# Reading a nanobody interface on a bacterial epoxide hydrolase domain

A tryptophan on a helix, with leucines and phenylalanines for company, marks this site on a bacterial limonene-1,2-epoxide hydrolase domain-containing protein. Our binder is a nanobody, numbered sequentially rather than by an antibody scheme. Structures and binding effects are all computed; nothing is measured.

Target sequence: MAEPVEDPETIIREFCASWPERSVDRFLDFFTEDAVYHNMPLEPVTGKNGIREVLNLFLPAQEIEAEVVHLAARGNLVFTERIDRFRFGDKRVALPCAGVFEIRDGKIAAWRDYFDLATWQRQTA

Starting nanobody: QVQLVESGGGLVQAGGSLRLSCAASGSISNAYAMGWYRQAPGKQRELVAAIIFFTIINYADSVKGRFTLSRDNAKNTVYLQMNSLKPEDTAVYYCNVRKSHSYWGQGTQVTVSS

Predicted structure:
């Protein structure tokens, strides 16, 4: 008999809940070795080494939080509606974001974030 | 594949100013980060200033208030205005653009005499 595996919804809720730790190593533990991370206005980044480099860019933020508003899972796919919150010094960001996660072997194999770039630009100006 | 060409380095007396330019062969508007690093002899390469996530500018503590990073997306060019230069700013300055990969220029020498 196959042992139970953590369902994709639980994995993504745990991933989002880990954001305030601001730990790149902890974030990377959620990903497969060949994972693709894609903020849709930017180019996709493939593999843990590339993803680490992008996650390190967030280290200047003093506060990082993912507020999950809605989440739905179907098979290995998880869809989230979030408000992503950041603080960069005196600038506070609350960015509405929709994310799609593909889970493989209990890990994130792909992550696509869709958001309004103009909202980000106004809040970080 | 993006090629980066730095210019604007040189010799300047302490207190002087220089403006570095970095021209990219491709679009920089979709980059995760773009900016400048520097490396002095016998030291590790260190961040000077970078634009991250389109709009957030991160400066090294040692250059805050003296250096200003900017970009012109239409020209695919990143600029570093360096004011109130000090001898400890002497280094090779490298342009960096982070897209799916990191791209680096060949470097431009900045020398600040006391």
């Amino acid at each position: 008999m196959a042992e139970p595996v953590e369902d994709p919804e639980t994995i993504i809720r745990e991933f989002c809940a880990s954001w305030p730790e601001r730990s790149v190593d902890r974030f990377l533990d959620f990903f497969t070795e060949d994972a693709v991370y894609h903020n849709m206005p930017l180019e996709p980044v493939t593999g843990k080494n590339g993803i680490r480099e992008v996650l390190n860019l967030f280290l200047p933020a003093q506060e990082i939080e993912a507020e999950v508003v809605h989440l739905a899972a179907r098979g290995n796919l998880v869809f989230t509606e979030r408000i992503d919150r950041f603080r960069f010094g005196d600038k506070r960001v609350a960015l509405p974001c929709a994310g799609v996660f593909e889970i493989r072997d209990g890990k994130i194999a792909a992550w696509r974030d869709y958001f309004d770039l103009a909202t980000w630009q106004r809040q970080t100006a | 594949q993006v090629q980066l060409v730095e210019s604007g380095g040189g010799l300047v007396q302490a207190g002087g100013s220089l403006r570095l330019s970095c021209a990219a062969s491709g679009s920089i508007s979709n980059a995760y980060a773009m900016g400048w690093y520097r490396q002095a002899p016998g030291k590790q390469r260190e961040l000077v200033a970078a634009i991250i996530f389109f709009t957030i500018i991160n400066y090294a503590d040692s250059v805050k208030g003296r250096f200003t990073l900017s970009r012109d997306n239409a020209k695919n060019t990143v600029y570093l205005q360096m004011n109130s230069l000090k001898p400890e700013d002497t280094a090779v300055y490298y342009c960096n653009v982070r897209k799916s990969h990191s791209y680096w220029g060949q470097g431009t020498q900045v020398t600040v005499s006391s």

Initially, the binder's CDR1 loop meets target Asn39, Leu42 and Glu43. CDR2 covers target Leu57, Phe58 and Trp120, while CDR3 forms salt bridges with target Glu43 and Glu53. Each candidate makes replacements in the working design, the best so far, and is compared with it.

## 1. Ala33Ser and Phe53Met

With Ala33Ser and Phe53Met, predicted affinity improves, and this candidate becomes the working design. In CDR1, Ser33 touches target Leu57 as alanine did. In CDR2, Met53 gives up Leu57 but reaches target Leu42 and Phe115, keeping Phe58 and a backbone hydrogen bond to Trp120. Flexible methionine may fit this hydrophobic patch better than a rigid ring, though neither replacement is tested alone.

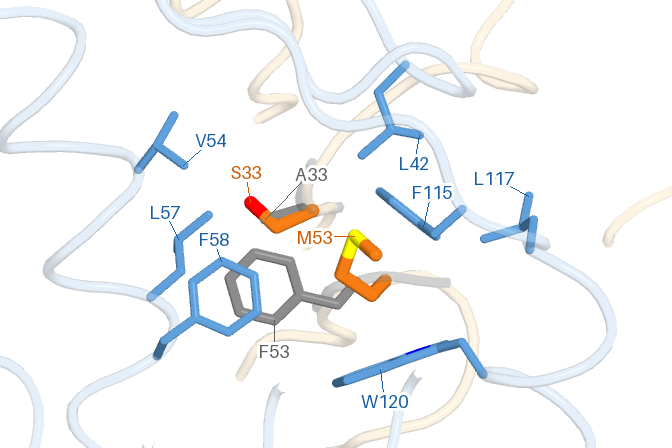
Phe53Met and Ala33Ser near target Leu57, Phe115 and Trp120, with old side chains gray, new ones orange and target residues blue. Each close-up shows one of several predicted models, with close polar atoms joined by dashes; the discussion ignores those that don't recur across predictions.

## 2. Ser29Thr and Thr55Ser

According to the model, Ser29Thr with Thr55Ser probably impairs recognition. Position 29 has no steady contact either way. In CDR2, Ser55 still hydrogen-bonds to target Thr124 but loses the bond to Trp120 and the packing against Gln121. Threonine's methyl group may help seat its hydroxyl against this helix.

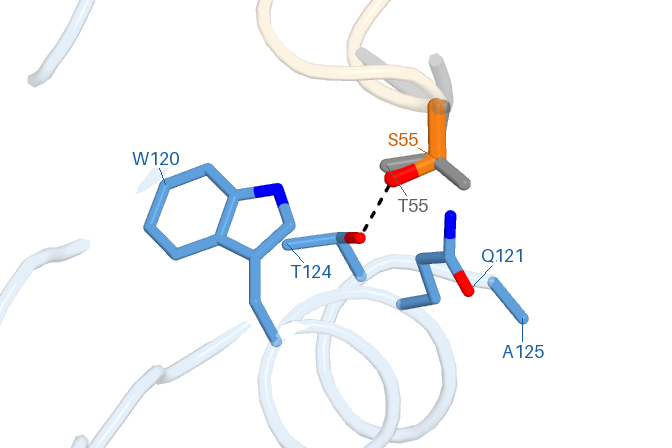
Thr55Ser beside target Trp120, Gln121 and Thr124.

## 3. Asn30Asp and Ser33Tyr

Asn30Asp with Ser33Tyr severely compromises predicted affinity. Asn30 hydrogen-bonded to the side chain and backbone of target Glu43; aspartate instead brings a negative charge close to it, suggesting repulsion. Tyr33 adds bulk but still touches only target Leu57.

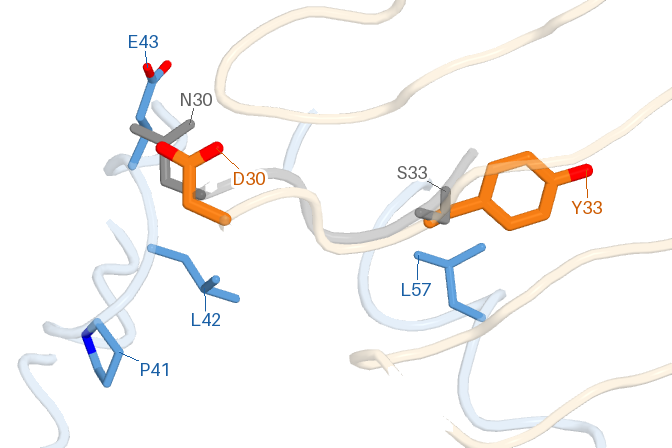
Asn30Asp and Ser33Tyr with target Glu43 and Leu57.

## 4. Ile56Leu and Asn58Leu

Incorporating Ile56Leu and Asn58Leu is expected to leave affinity about the same, so the working design stays. In CDR2, Leu56 adds target Trp120 to its contacts with Phe88 and Thr124, and Leu58 reaches target Phe88 as well as Pro60. Extra hydrophobic contact need not bring a gain.

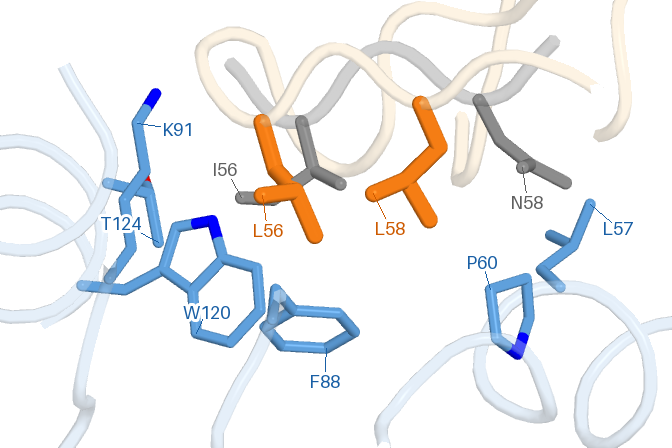
Ile56Leu and Asn58Leu near target Pro60, Phe88 and Trp120.

## 5. Ser33Met and Arg98Gly

Ser33Met with Arg98Gly sends predicted affinity sharply down. Met33 finds no partner beyond target Leu57. Gly98 surrenders arginine's salt bridge to target Glu53 and its packing on Gly50, Glu53 and Val54, probably leaving that helix uncovered. Binder Tyr32 also loses contacts.

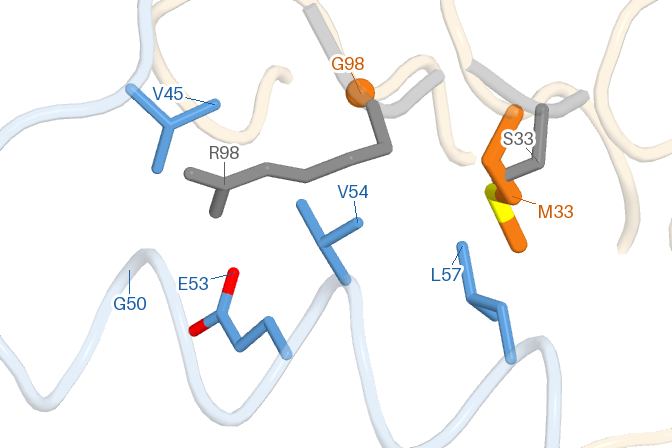
Arg98Gly and Ser33Met beside target Glu53, Val54 and Leu57.

## 6. Asn30Gly, Asn58Leu and Lys99Leu

The Asn30Gly, Asn58Leu and Lys99Leu candidate performs better in the model and becomes the working design. Gly30 retains only the backbone hydrogen bond to target Glu43. Leu99 packs against Glu43 without lysine's salt bridge, and Leu58 keeps the contact with target Pro60. The contacts do not explain the gain, although exposed polar bonds often barely repay the cost of shedding water.

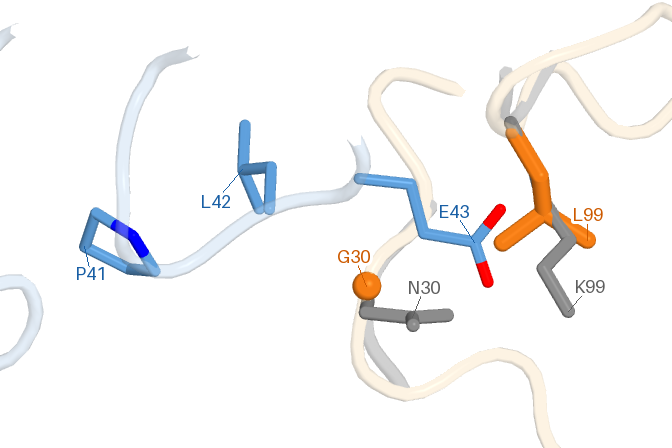
Asn30Gly and Lys99Leu around target Glu43.

## 7. Gly30Glu and Ser102Tyr

Gly30Glu with Ser102Tyr brings a decline in predicted affinity. Glu30 keeps the backbone bond and touches target Leu42, but, like aspartate earlier, sets an acid beside Glu43. In CDR3, Tyr102 packs on target Glu53, which serine only grazed. Repulsion may outweigh that packing, and binder Ile52 and Met53 also lose hydrophobic contacts.

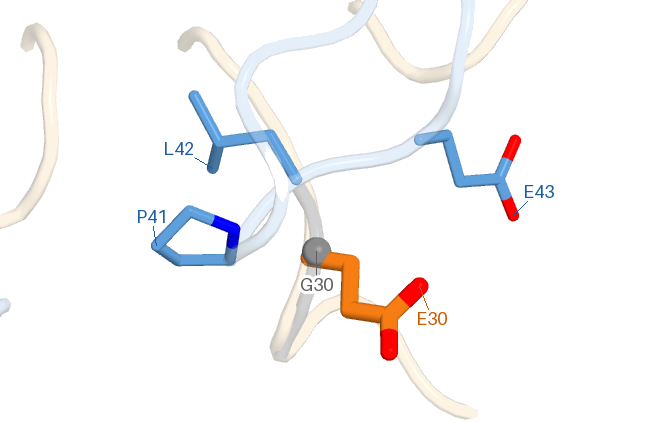
Gly30Glu beside target Leu42 and Glu43.

## 8. Tyr32Arg and Ser100His

The model indicates that Tyr32Arg with Ser100His probably impairs recognition severely. Arg32 keeps much of tyrosine's packing and its bond to target Asn39, but loses the bond to Glu43's backbone. His100 merely brushes the loop where serine hydrogen-bonded to target Glu43 and Pro44. Both changes plausibly loosen the hold on this loop.

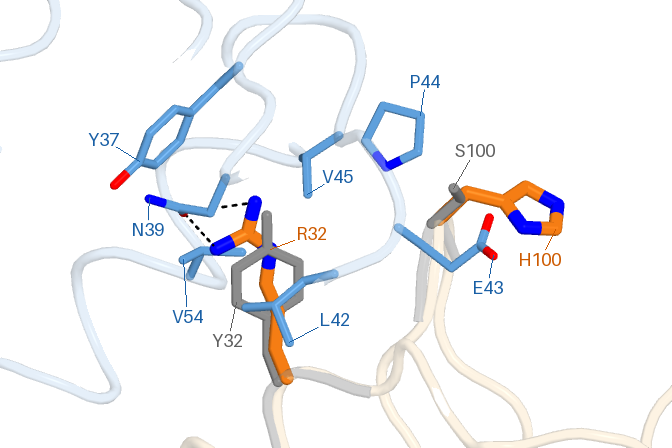
Tyr32Arg and Ser100His near target Asn39, Glu43 and Pro44.

## 9. Tyr32Ile, Leu99Arg and Ser100Tyr

Predicted affinity is badly compromised by Tyr32Ile, Leu99Arg and Ser100Tyr. Ile32 packs on target Leu42 and Val54 but has none of tyrosine's hydrogen bonds. Arg99 restores a salt bridge to target Glu43, and Tyr100 trades serine's side-chain bonding for a bond to target Thr46. These new polar contacts apparently cannot compensate.

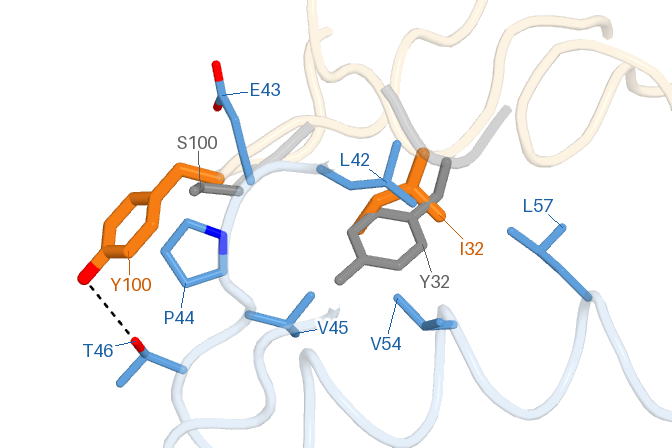
Tyr32Ile and Ser100Tyr near target Leu42, Val54 and Thr46.

## 10. Gly30Trp and Ala31Phe

Introducing Gly30Trp and Ala31Phe is expected to reduce affinity. Trp30 packs on target Leu42 and Leu117 but forfeits the backbone bond to Glu43, while Phe31, like alanine, hardly reaches Leu42. Binder Tyr32 and Ser100 also lose bonds to this loop, suggesting that the bulk displaces it.

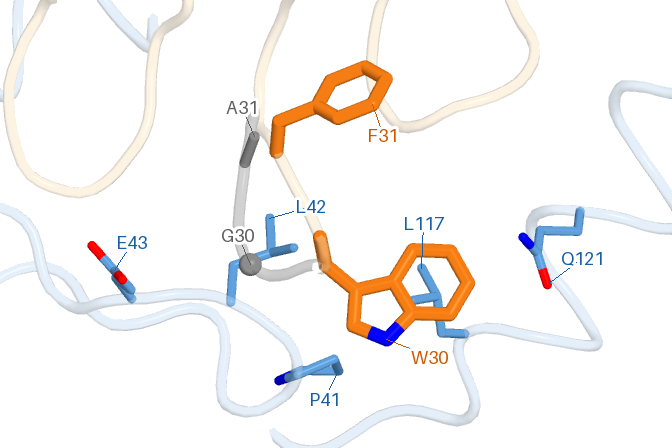
Gly30Trp and Ala31Phe near target Leu42, Glu43 and Leu117.

## 11. Gly30Met and Arg98Tyr

With Gly30Met and Arg98Tyr, computed affinity drops steeply. Met30 makes the same trade as tryptophan, and binder Tyr32 again loses its bond to target Glu43. Tyr98 replaces the salt bridge with packing and hydrogen bonds around target Gly50, Glu53 and Val54. That looks reasonable, so the disturbed CDR1 may be responsible.

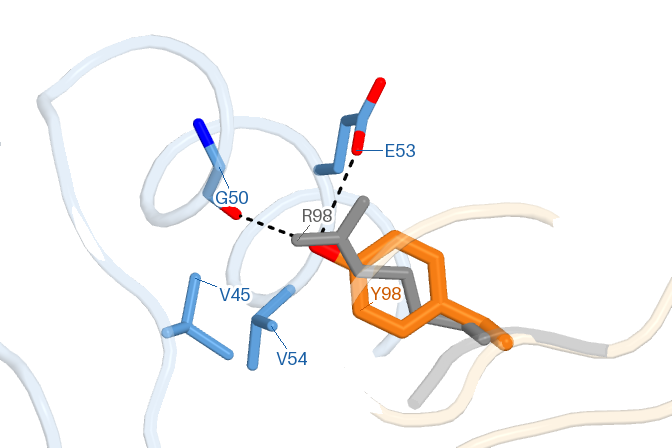
Arg98Tyr against target Gly50, Glu53 and Val54.

## 12. Gly30Thr, Tyr32Phe and Leu99Ala

The Gly30Thr, Tyr32Phe and Leu99Ala candidate is predicted to perform worse than the working design. Thr30 adds a hydrogen bond to target Glu43, while Ala99 largely withdraws from it. Phe32 loses tyrosine's bonds to target Asn39 and Glu43 and reaches Leu57 and Phe58 instead. The missing hydroxyl may be what positions the ring.

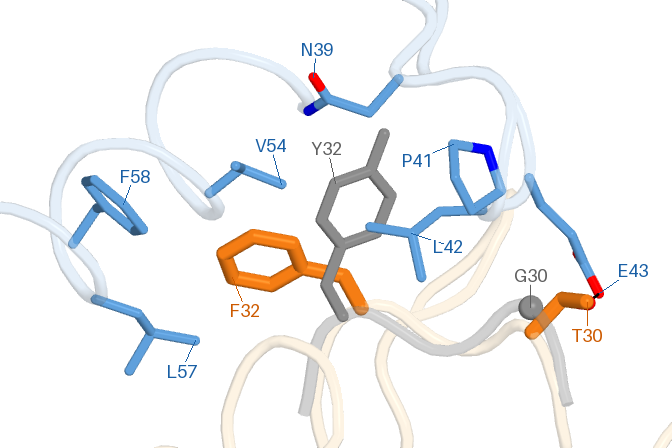
Tyr32Phe and Gly30Thr among target Asn39, Glu43 and Phe58.

## 13. Gly30Phe, Ile52Tyr and Ser100Ala

Gly30Phe, Ile52Tyr and Ser100Ala together produce a large decline in predicted affinity. Phe30 exchanges the backbone bond to target Glu43 for packing on Leu42 and Leu117. Tyr52 keeps target Leu57 but loses Phe58, and Ala100 lacks serine's hydroxyl, retaining only a backbone bond and packing with Glu43. Any of these losses could contribute.

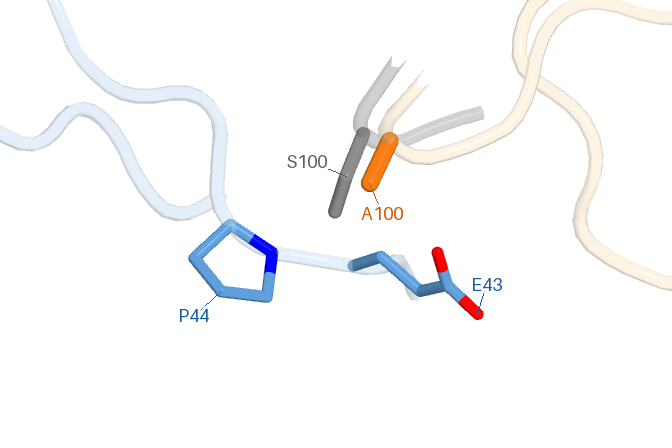
Ser100Ala beside target Glu43 and Pro44.

## 14. Ser29Phe and Thr55Ile

In the model, Ser29Phe with Thr55Ile probably weakens recognition greatly. Position 29 remains peripheral. Ile55 preserves packing on target Gln121 and Thr124 but cannot make threonine's hydrogen bonds to Trp120 and Thr124. Taken with the serine result, this suggests that both hydroxyl and methyl matter.

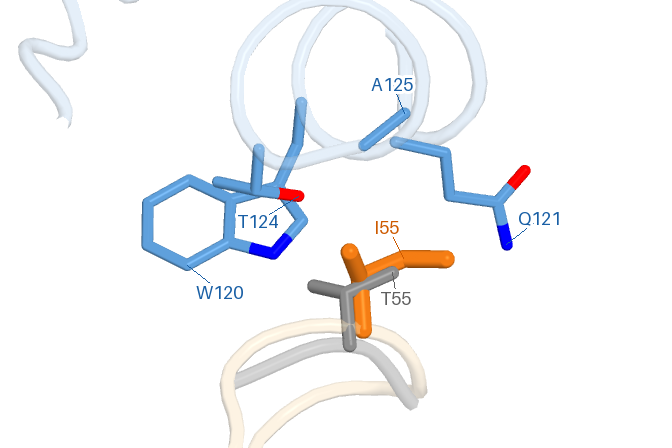
Thr55Ile beside target Trp120, Gln121 and Thr124.

## 15. Ser29Ile, Thr55Trp and Leu99Pro

Ser29Ile, Thr55Trp and Leu99Pro leave predicted affinity heavily compromised. The model cannot place this binder reliably, so new contacts are unknown. Tryptophan might crowd the target helix where Thr55 sat, and proline might distort CDR3 near target Glu43, but both ideas are conjecture.

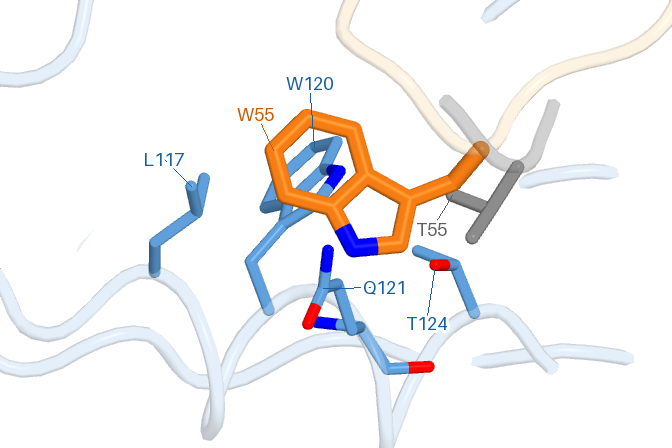
Thr55Trp near target Trp120, Gln121 and Thr124.

## 16. Ile56Leu and Arg98Leu

Incorporating Ile56Leu and Arg98Leu is expected to boost affinity, and both are carried forward. Leu98 exchanges the salt bridge for packing on target Glu53, Val54 and Leu57. Leu56 again reaches target Trp120, and binder Leu58 gains Phe88, although Thr55 loses its bond to Trp120 and Ser100 a bond to Glu43. Leu56 brought no gain in candidate 4, which points to Leu98 without isolating it.

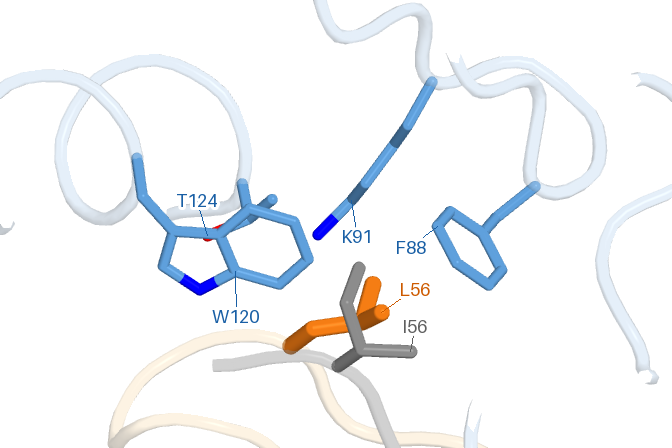
Ile56Leu among target Phe88, Trp120 and Thr124.

## What this target wants

Candidate 16 is the best design overall, with a confidently modelled interface and far better predicted binding than the start. It carries Asn30Gly, Ala33Ser, Phe53Met, Ile56Leu, Asn58Leu, Arg98Leu and Lys99Leu.

Final nanobody: QVQLVESGGGLVQAGGSLRLSCAASGSISGAYSMGWYRQAPGKQRELVAAIIMFTLILYADSVKGRFTLSRDNAKNTVYLQMNSLKPEDTAVYYCNVLLSHSYWGQGTQVTVSS

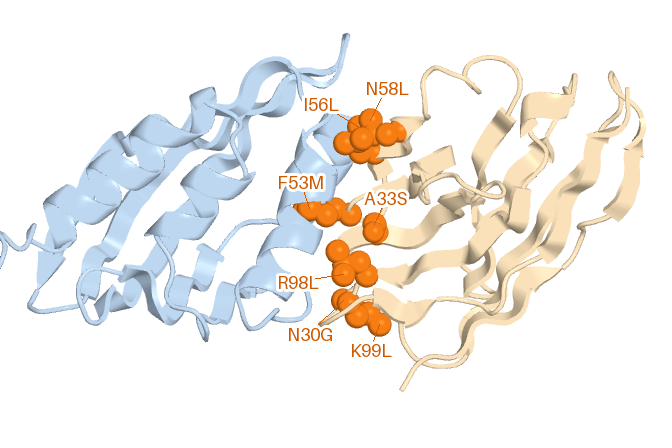
The final complex, with the target pale blue, the binder pale orange and side chains that differ from the start as orange spheres.

The predictions favor a hydrophobic CDR2: Ile52, Met53 and Phe54 over the target patch around Leu42, Phe58 and Trp120, with Leu56 and Leu58 against target Phe88. Leucines at binder positions 98 and 99 can replace the salt bridges. The favored polar anchors are Gly30's backbone at target Glu43, Tyr32 at target Asn39 and Glu43, and Thr55 at target Thr124. Small serines are preferred at binder positions 33 and 100.

Because replacements always come in groups, the warnings are inferences too. The predictions disfavor acidic or bulky side chains at binder position 30, bulk at 33 or 100, glycine at 98, and giving up Tyr32 or Thr55.